The binder covered a surface formed by one helix of the target, the loop that followed it and a few neighbouring residues, a patch on which nonpolar side chains lay among acidic ones. The target was a phosphopantetheine attachment site from Actinomycetes, possibly one domain of a larger protein, and the binder was a helical miniprotein of 72 residues.

Target sequence: MIDTSTGSTPQPAFDPAPRQPTAESLARWLVQHVAAYTRLSADAIDRTAPLTGYGLDSVAALSLCGDIEDEFDLAVEPTVAWDHPTVEALVAYLLDALGPRPETA

Starting binder sequence: SAEEILAGQLAELKRHMRNFMSRGLLSNELAESLYREFDEGRIKYSGNEQIRKQYEDLMDMTADYAAAKAAQ

A model of the two together, with the target as the first chain:
Amino acid sequence: MIDTSTGSTPQPAFDPAPRQPTAESLARWLVQHVAAYTRLSADAIDRTAPLTGYGLDSVAALSLCGDIEDEFDLAVEPTVAWDHPTVEALVAYLLDALGPRPETA
Amino acid sequence: SAEEILAGQLAELKRHMRNFMSRGLLSNELAESLYREFDEGRIKYSGNEQIRKQYEDLMDMTADYAAAKAAQ
Repeated sequence: MIDTSTGSTPQPAFDPAPRQPTAESLARWLVQHVAAYTRLSADAIDRTAPLTGYGLDSVAALSLCGDIEDEFDLAVEPTVAWDHPTVEALVAYLLDALGPRPETA
Repeated sequence: SAEEILAGQLAELKRHMRNFMSRGLLSNELAESLYREFDEGRIKYSGNEQIRKQYEDLMDMTADYAAAKAAQ
């Protein structure tokens, strides 16, 4: 007897048709913002490298946190860029915070 | 211009800081680091009255927050 619940809605609480963040779109968004704050080209930002290595100071890190809250309508700790110190780590954090998706980029 | 872009960024940062401060989320360590960085910006842009005042406002906000936490 299989009594697996099937009445769930696996979709996020917000299901807006115009935007669904993916790993790739989040990575590009983050790289663009980090590049702007550090005055580097986006091509210079390695997604696996520590952000402090690009000279991301406390002002820039906090600004990035605020931009994340604004863009994704998400509450995050102001330490998020220190707690997740690479673009790749931030992407993983944001995907988890925004909820499950059937697709990953 | 670069200074117009900076002024916009500082205005947004002020809004973000008010949000984090109202939720009690800035540690003393982060607040101290931000205060020092704002002071550096105030000095670097002292020839631009708007930007200097934006940095001064940010410094005042940070000091007031630290004082309020200490009184709690």

All structures and binding outcomes came from computed models of the complex, and none was measured. Each mutant was built on, and compared with, the best design found up to that point, here called the working design.

The first mutant was Arg15Leu/Leu26Ile/Leu30Ile/Leu34Gly. The binder's Arg15 had formed a salt bridge with target Asp70, while its Leu26 lay against Pro78, Leu30 against Trp82, and Leu34 against Ser58, Val59 and Leu62. According to the prediction, the mutant bound far worse than the working design. It could not be placed reliably on the target. Losing a charge pair and putting a flexible glycine into helix 2 were both plausible costs, but their effects could not be separated.

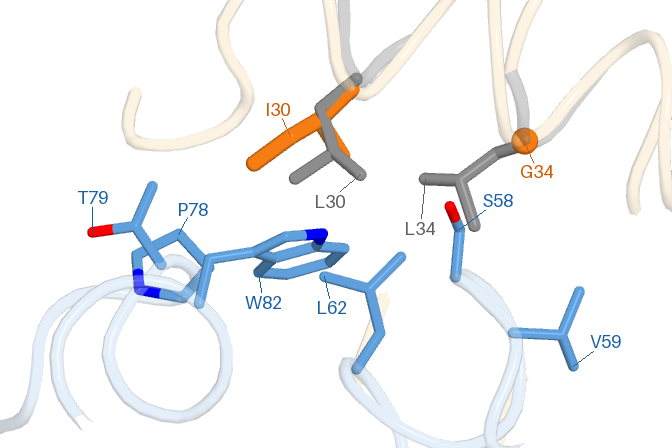
Leu30Ile and Leu34Gly near target Ser58, Val59, Leu62 and Trp82, with old side chains in gray, new ones in orange and target residues in blue. Each close-up shows one of several predicted models, with close polar atoms joined by dashes; the text goes by what most predictions agree on, which may be fewer bonds.

Glu12Leu replaced a glutamate of helix 1 that sat close to the similarly charged target Asp70. In silico, the edit raised affinity, and it entered the working design. The leucine only grazed Asp67 and Asp70, so the gain probably came from relieving repulsion with a side chain that asked for little room.

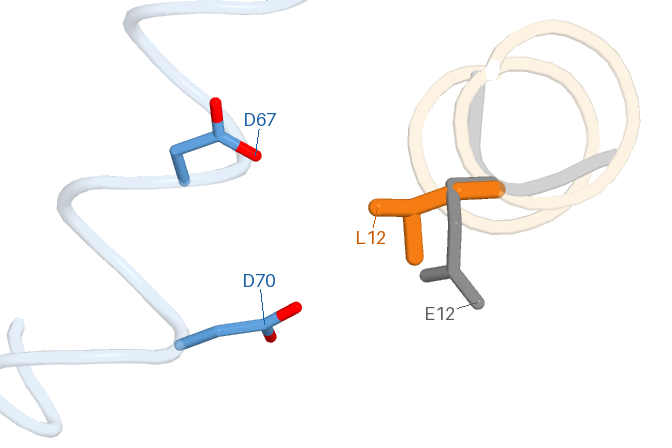
Glu12Leu beside target Asp67 and Asp70.

Leu13Lys changed the adjacent residue, which had rested on target Leu62 and Ser63. Predicted affinity decreased sharply. The lysine lay against Val59 and hydrogen-bonded to Ser63, and binder His16 gained a hydrogen bond to Asp70, but the contact with Leu62 was gone. The polar bonds apparently did not repay the cost of bringing a charge onto a largely nonpolar patch.

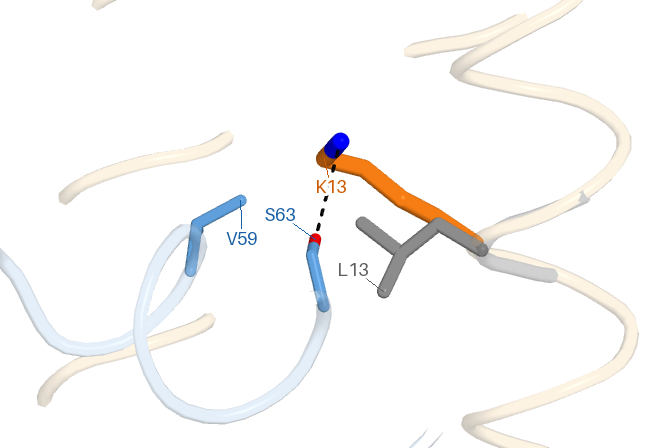
Leu13Lys near target Val59 and Ser63, with the old binder laid onto the new pose.

Glu37Asp shortened a residue of helix 2 that had packed against target Asp57, Ser58 and Val59, hydrogen-bonding to the Ser58 side chain and the backbone of Ser58 and Val59. Modelled binding strength seemed lower than for the working design. The aspartate kept the bonds to Ser58 and stayed near the like charge of Asp57, but lost Val59 and its packing on Ser58. Exposed backbone amides at the start of a helix welcome a carboxylate, and glutamate probably had the better reach.

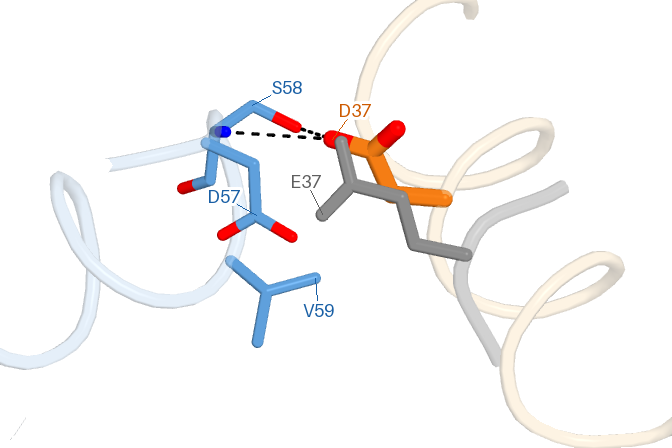
Glu37Asp at target Asp57, Ser58 and Val59.

Arg23Met altered the end of helix 1, where the arginine had formed a salt bridge with target Glu69. The prediction had this mutant binding much worse, and it offered no dependable arrangement of the complex. Methionine retained a long, flexible chain without the charge, which suggested that length alone was insufficient.

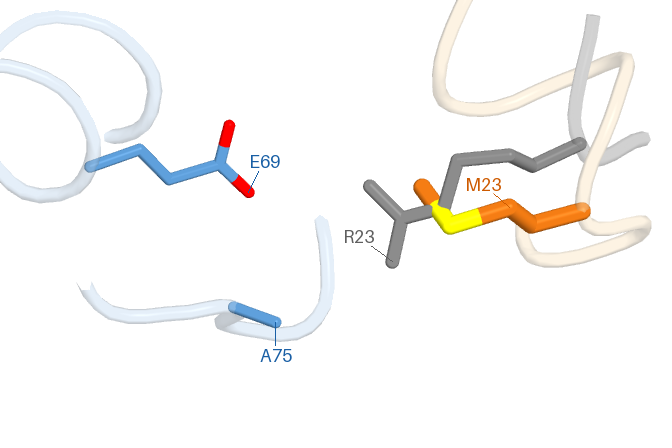
Arg23Met near target Glu69 and Ala75.

Arg23Tyr put an aromatic ring with a hydroxyl in place of the same partner of Glu69. In silico, affinity fell steeply, and the binder's position was again uncertain. A neutral hydrogen-bond donor was apparently no substitute for the ion pair.

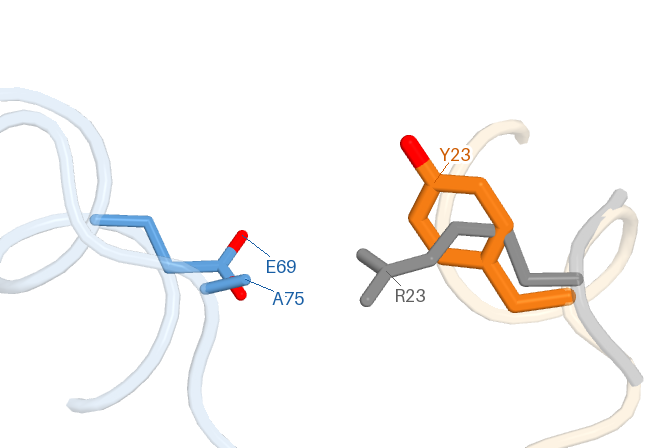
Arg23Tyr near target Glu69 and Ala75, with the mutant laid onto the earlier design's pose.

Arg23His offered Glu69 an imidazole instead of the arginine. Computed affinity decreased greatly, with no trustworthy model of the bound state. Histidine is short and mostly uncharged at neutral pH, so all three substitutions pointed to a need for positive charge within reach of Glu69.

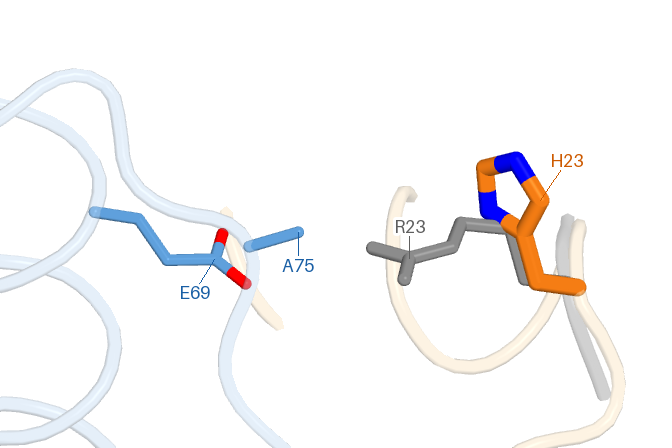
Arg23His near target Glu69 and Ala75.

In Leu12Pro/Leu13Phe/Phe20Glu/Leu30Ser, the original residues had brushed target Asp67 and Asp70 (Leu12), lain on Leu62 and Ser63 (Leu13), covered Leu62, Cys65, Glu69 and Pro78 (Phe20), and met Trp82 (Leu30). Predicted binding strength seemed far below that of the working design, and no convincing complex emerged. Proline could have disrupted helix 1, and glutamate put a negative charge where a ring had sat beside Glu69, although no single edit could be blamed.

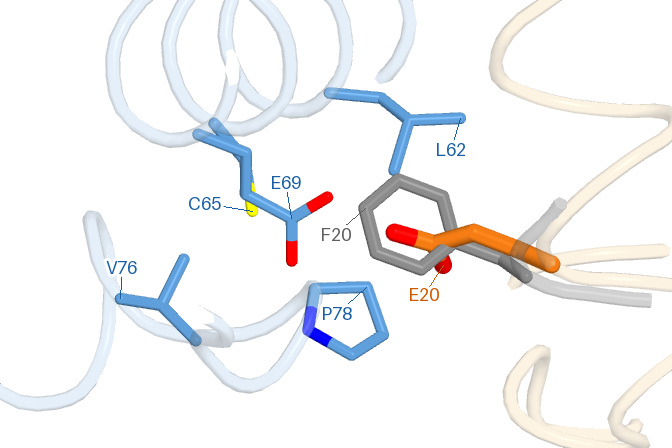
Phe20Glu among target Leu62, Cys65, Glu69 and Pro78, with the mutant laid onto the earlier design's pose.

Of the residues changed in Gly8Ala/Asn19Ser/Ser46Ala/Gln50Arg, only Asn19 had held a steady contact, a hydrogen bond to target Glu69. According to the prediction, the mutant bound about as well as the working design, and it was not adopted. None of the new residues engaged the target consistently, while binder His16 gained a hydrogen bond to Asp70. The Asn19 bond therefore appeared dispensable, at least in this combination.

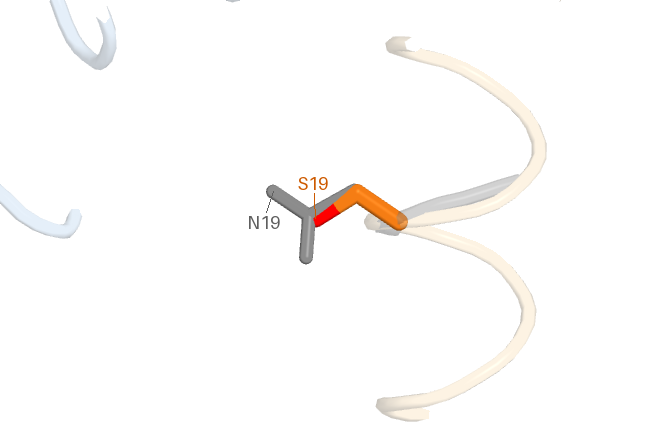
Asn19Ser, with the old binder laid onto the new pose and no target residue close enough to be drawn.

Leu13Ile/Asn19Val/Phe20Tyr/Leu25Phe involved Leu13 on target Leu62 and Ser63, Asn19 on Glu69, Phe20 across Leu62, Cys65, Glu69 and Pro78, and the loop residue Leu25 on Pro78. In silico, these edits lowered affinity substantially. The binder shifted, so that its Ile13 met Val59 and Leu62, its Gln9 reached Val59 and Ser63, and its Phe25 spread over Val76, Glu77 and Pro78. However, Val19 made no lasting contact, Tyr20 and Met17 both left Leu62, and Leu34 left Ser58 and Val59. The bulkier aromatic residues may have pushed the binder off its nonpolar seat.

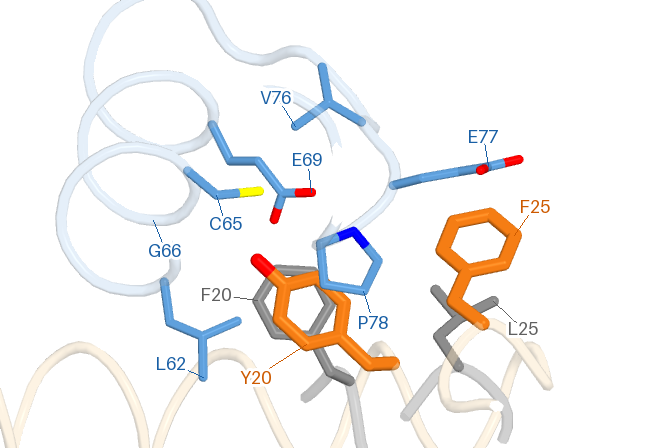
Phe20Tyr and Leu25Phe near target Leu62, Cys65, Glu69 and Val76 to Pro78.

Leu30Glu changed the helix 2 leucine that lay against target Trp82. Predicted affinity decreased markedly, and the complex could not be modelled with confidence. A carboxylate was probably a poor neighbour for the tryptophan ring and nearby Pro78, particularly on an already acidic target.

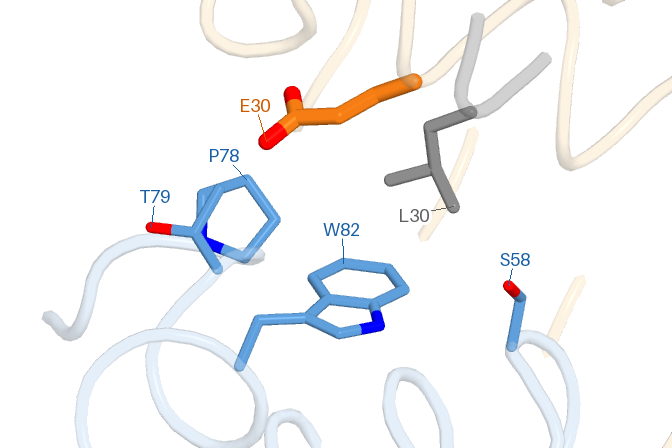
Leu30Glu near target Ser58, Pro78, Thr79 and Trp82.

Leu12Tyr enlarged the residue that had only skimmed target Asp67 and Asp70. Binding strength in the model seemed much lower than for the working design. The tyrosine packed against and hydrogen-bonded to both aspartates, and also bonded to the backbone of Gly66 and Asp67, but binder Arg15 lost its salt bridge with Asp70. The ring may have displaced an interaction worth more than those it added.

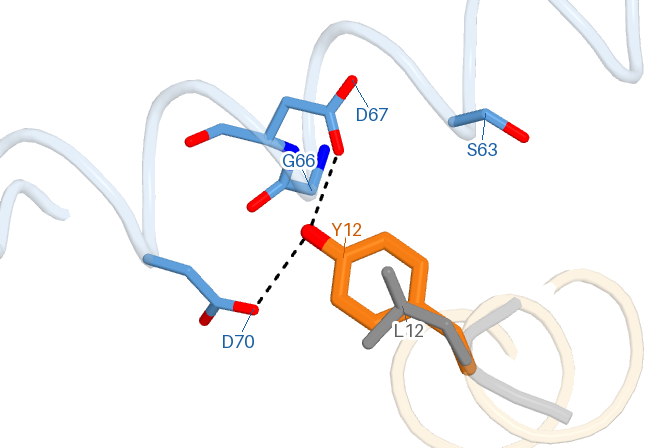
Leu12Tyr near target Ser63, Gly66, Asp67 and Asp70.

His16Tyr/Gln50Arg combined an edit at a histidine lying over target Gly66 with one in helix 3, where the glutamine had no steady contact. The prediction had the mutant binding better, and both edits were carried forward. Tyr16 lay along Ser63, Gly66 and Asp67 and hydrogen-bonded to Asp67 and Asp70, whereas Arg50 stayed clear of the target. Glycine leaves room on a helix surface for a flat ring, making the tyrosine the likelier contributor, although it was never tested alone.

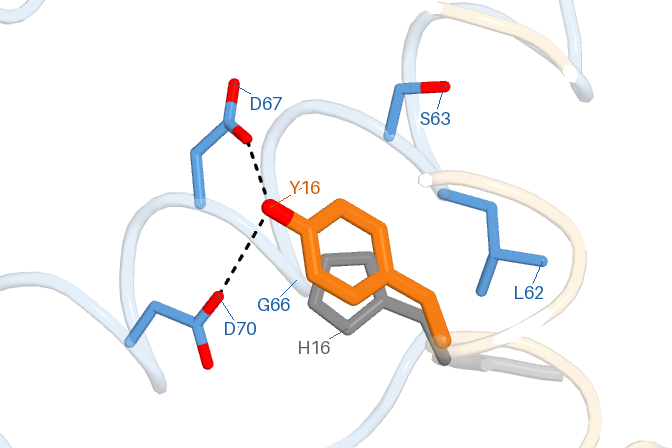
His16Tyr over target Ser63, Gly66, Asp67 and Asp70.

Leu13Tyr/Leu25Tyr/Leu26Val/Glu37Arg replaced Leu13 on target Leu62, both loop leucines on Pro78, and the glutamate bonded to Ser58 and Val59. In silico, affinity dropped heavily, and no reliable binding geometry was found. Although arginine might have complemented Asp57, it could not accept hydrogen bonds from backbone amides. The other edits could equally have spoiled the packing.

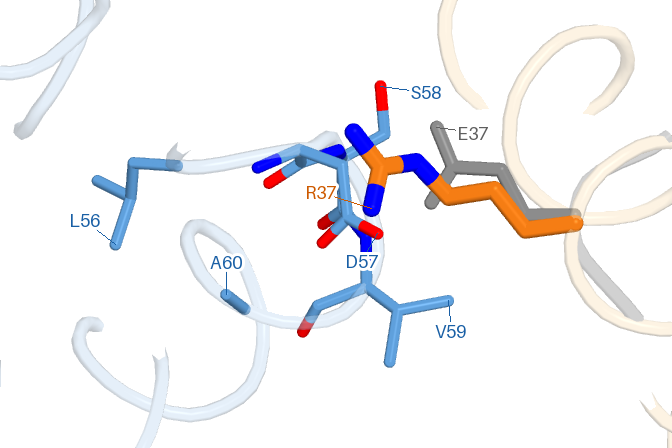
Glu37Arg near target Asp57, Ser58 and Val59, with the mutant laid onto the earlier design's pose.

In Gly8Asp/Gln9Glu/Phe38Gln/Ile43Lys, Gln9 had made slight contact with target Tyr37 and Phe38 had rested on Val59, while Gly8 and Ile43 had no steady partner. Computed affinity increased, and the mutant became the working design. Glu9 packed against Tyr37 and formed a salt bridge with Arg39, Gln38 scarcely reached Val59, and Asp8 and Lys43 did not engage the target. Binder Leu13 and Met17 lost contact with Leu62, as did Phe20 with Gly66. The new charge pair may have outweighed these losses, but the edits were not separated.

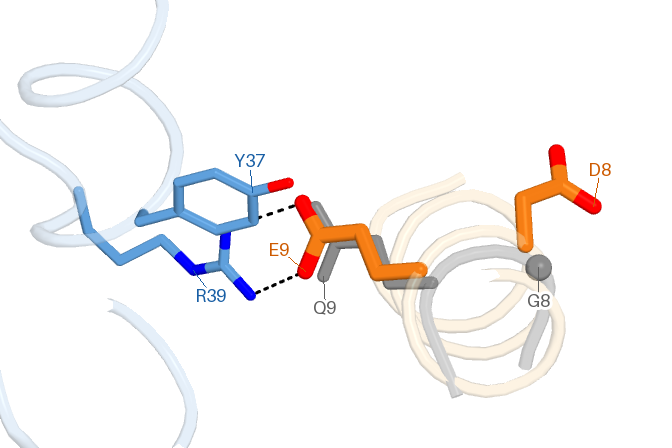
Gln9Glu and Gly8Asp near target Tyr37 and Arg39.

Leu25Arg changed a loop leucine that lay on target Pro78. Predicted binding seemed far weaker than for the working design. The arginine still touched Pro78 and added a salt bridge with Glu77, while binder Glu9 lost its packing against Tyr37. These contacts did not readily explain so large a fall.

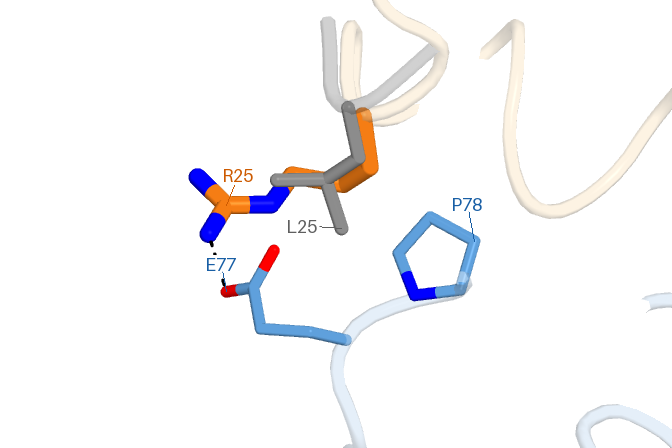
Leu25Arg beside target Glu77 and Pro78.

Asn19Gln/Arg23Pro/Leu30Gln/Glu37Asp altered Asn19, by then only grazing target Glu69, together with Arg23 paired to Glu69, Leu30 now resting on Pro78, and Glu37 at Asp57 to Val59. According to the prediction, the mutant bound far worse. Gln19 remained marginal, Pro23 made no steady contact, Gln30 met Trp82, and Asp37 lacked the bond to the Val59 backbone. The binder shifted, with Leu13 moving from Val59 to Leu62, Tyr16 leaving Ser63 for Cys65 and Glu69, and Glu9 parting from Arg39. The result agreed with the costs predicted for single edits at binder positions 23, 30 and 37.

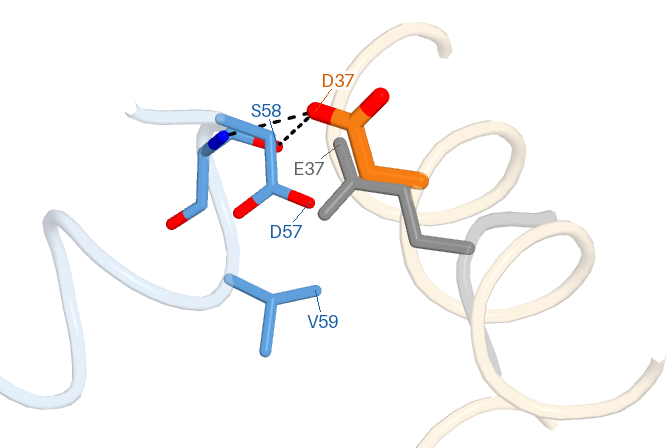
Glu37Asp near target Asp57, Ser58 and Val59.

The best design overall was thus Gly8Asp/Gln9Glu/Glu12Leu/His16Tyr/Phe38Gln/Ile43Lys/Gln50Arg. It was predicted to bind far better than the starting design, and its interface was modelled with confidence.

Final binder sequence: SAEEILADELALLKRYMRNFMSRGLLSNELAESLYREQDEGRKKYSGNERIRKQYEDLMDMTADYAAAKAAQ

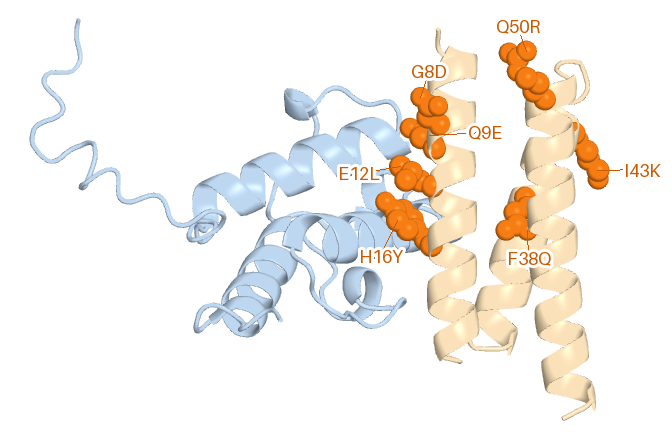
The whole final complex, with the target in pale blue, the binder in pale orange and the side chains that differed from the start as orange spheres.

The predictions favored a nonpolar centre bordered by well-placed polar groups. In the centre, binder Phe20 covered target Leu62, Cys65 and Pro78, with leucines at positions 13 and 34 on Val59 and at 25, 26 and 30 around Pro78. At the border, they favored arginine at 23 for Glu69 and at 15 for Asp70, and a full-length glutamate at 37 for the backbone of Ser58 and Val59. Tyrosine at 16, over Gly66, and glutamate at 9, facing Arg39, were also favored, though only in company with other edits, and position 12 suited a neutral residue of modest size. The predictions disfavored a charge in place of leucine at 13, 25 or 30, an acid or bulky ring at 12, the loss of Arg23, and new contacts gained at the expense of an existing salt bridge.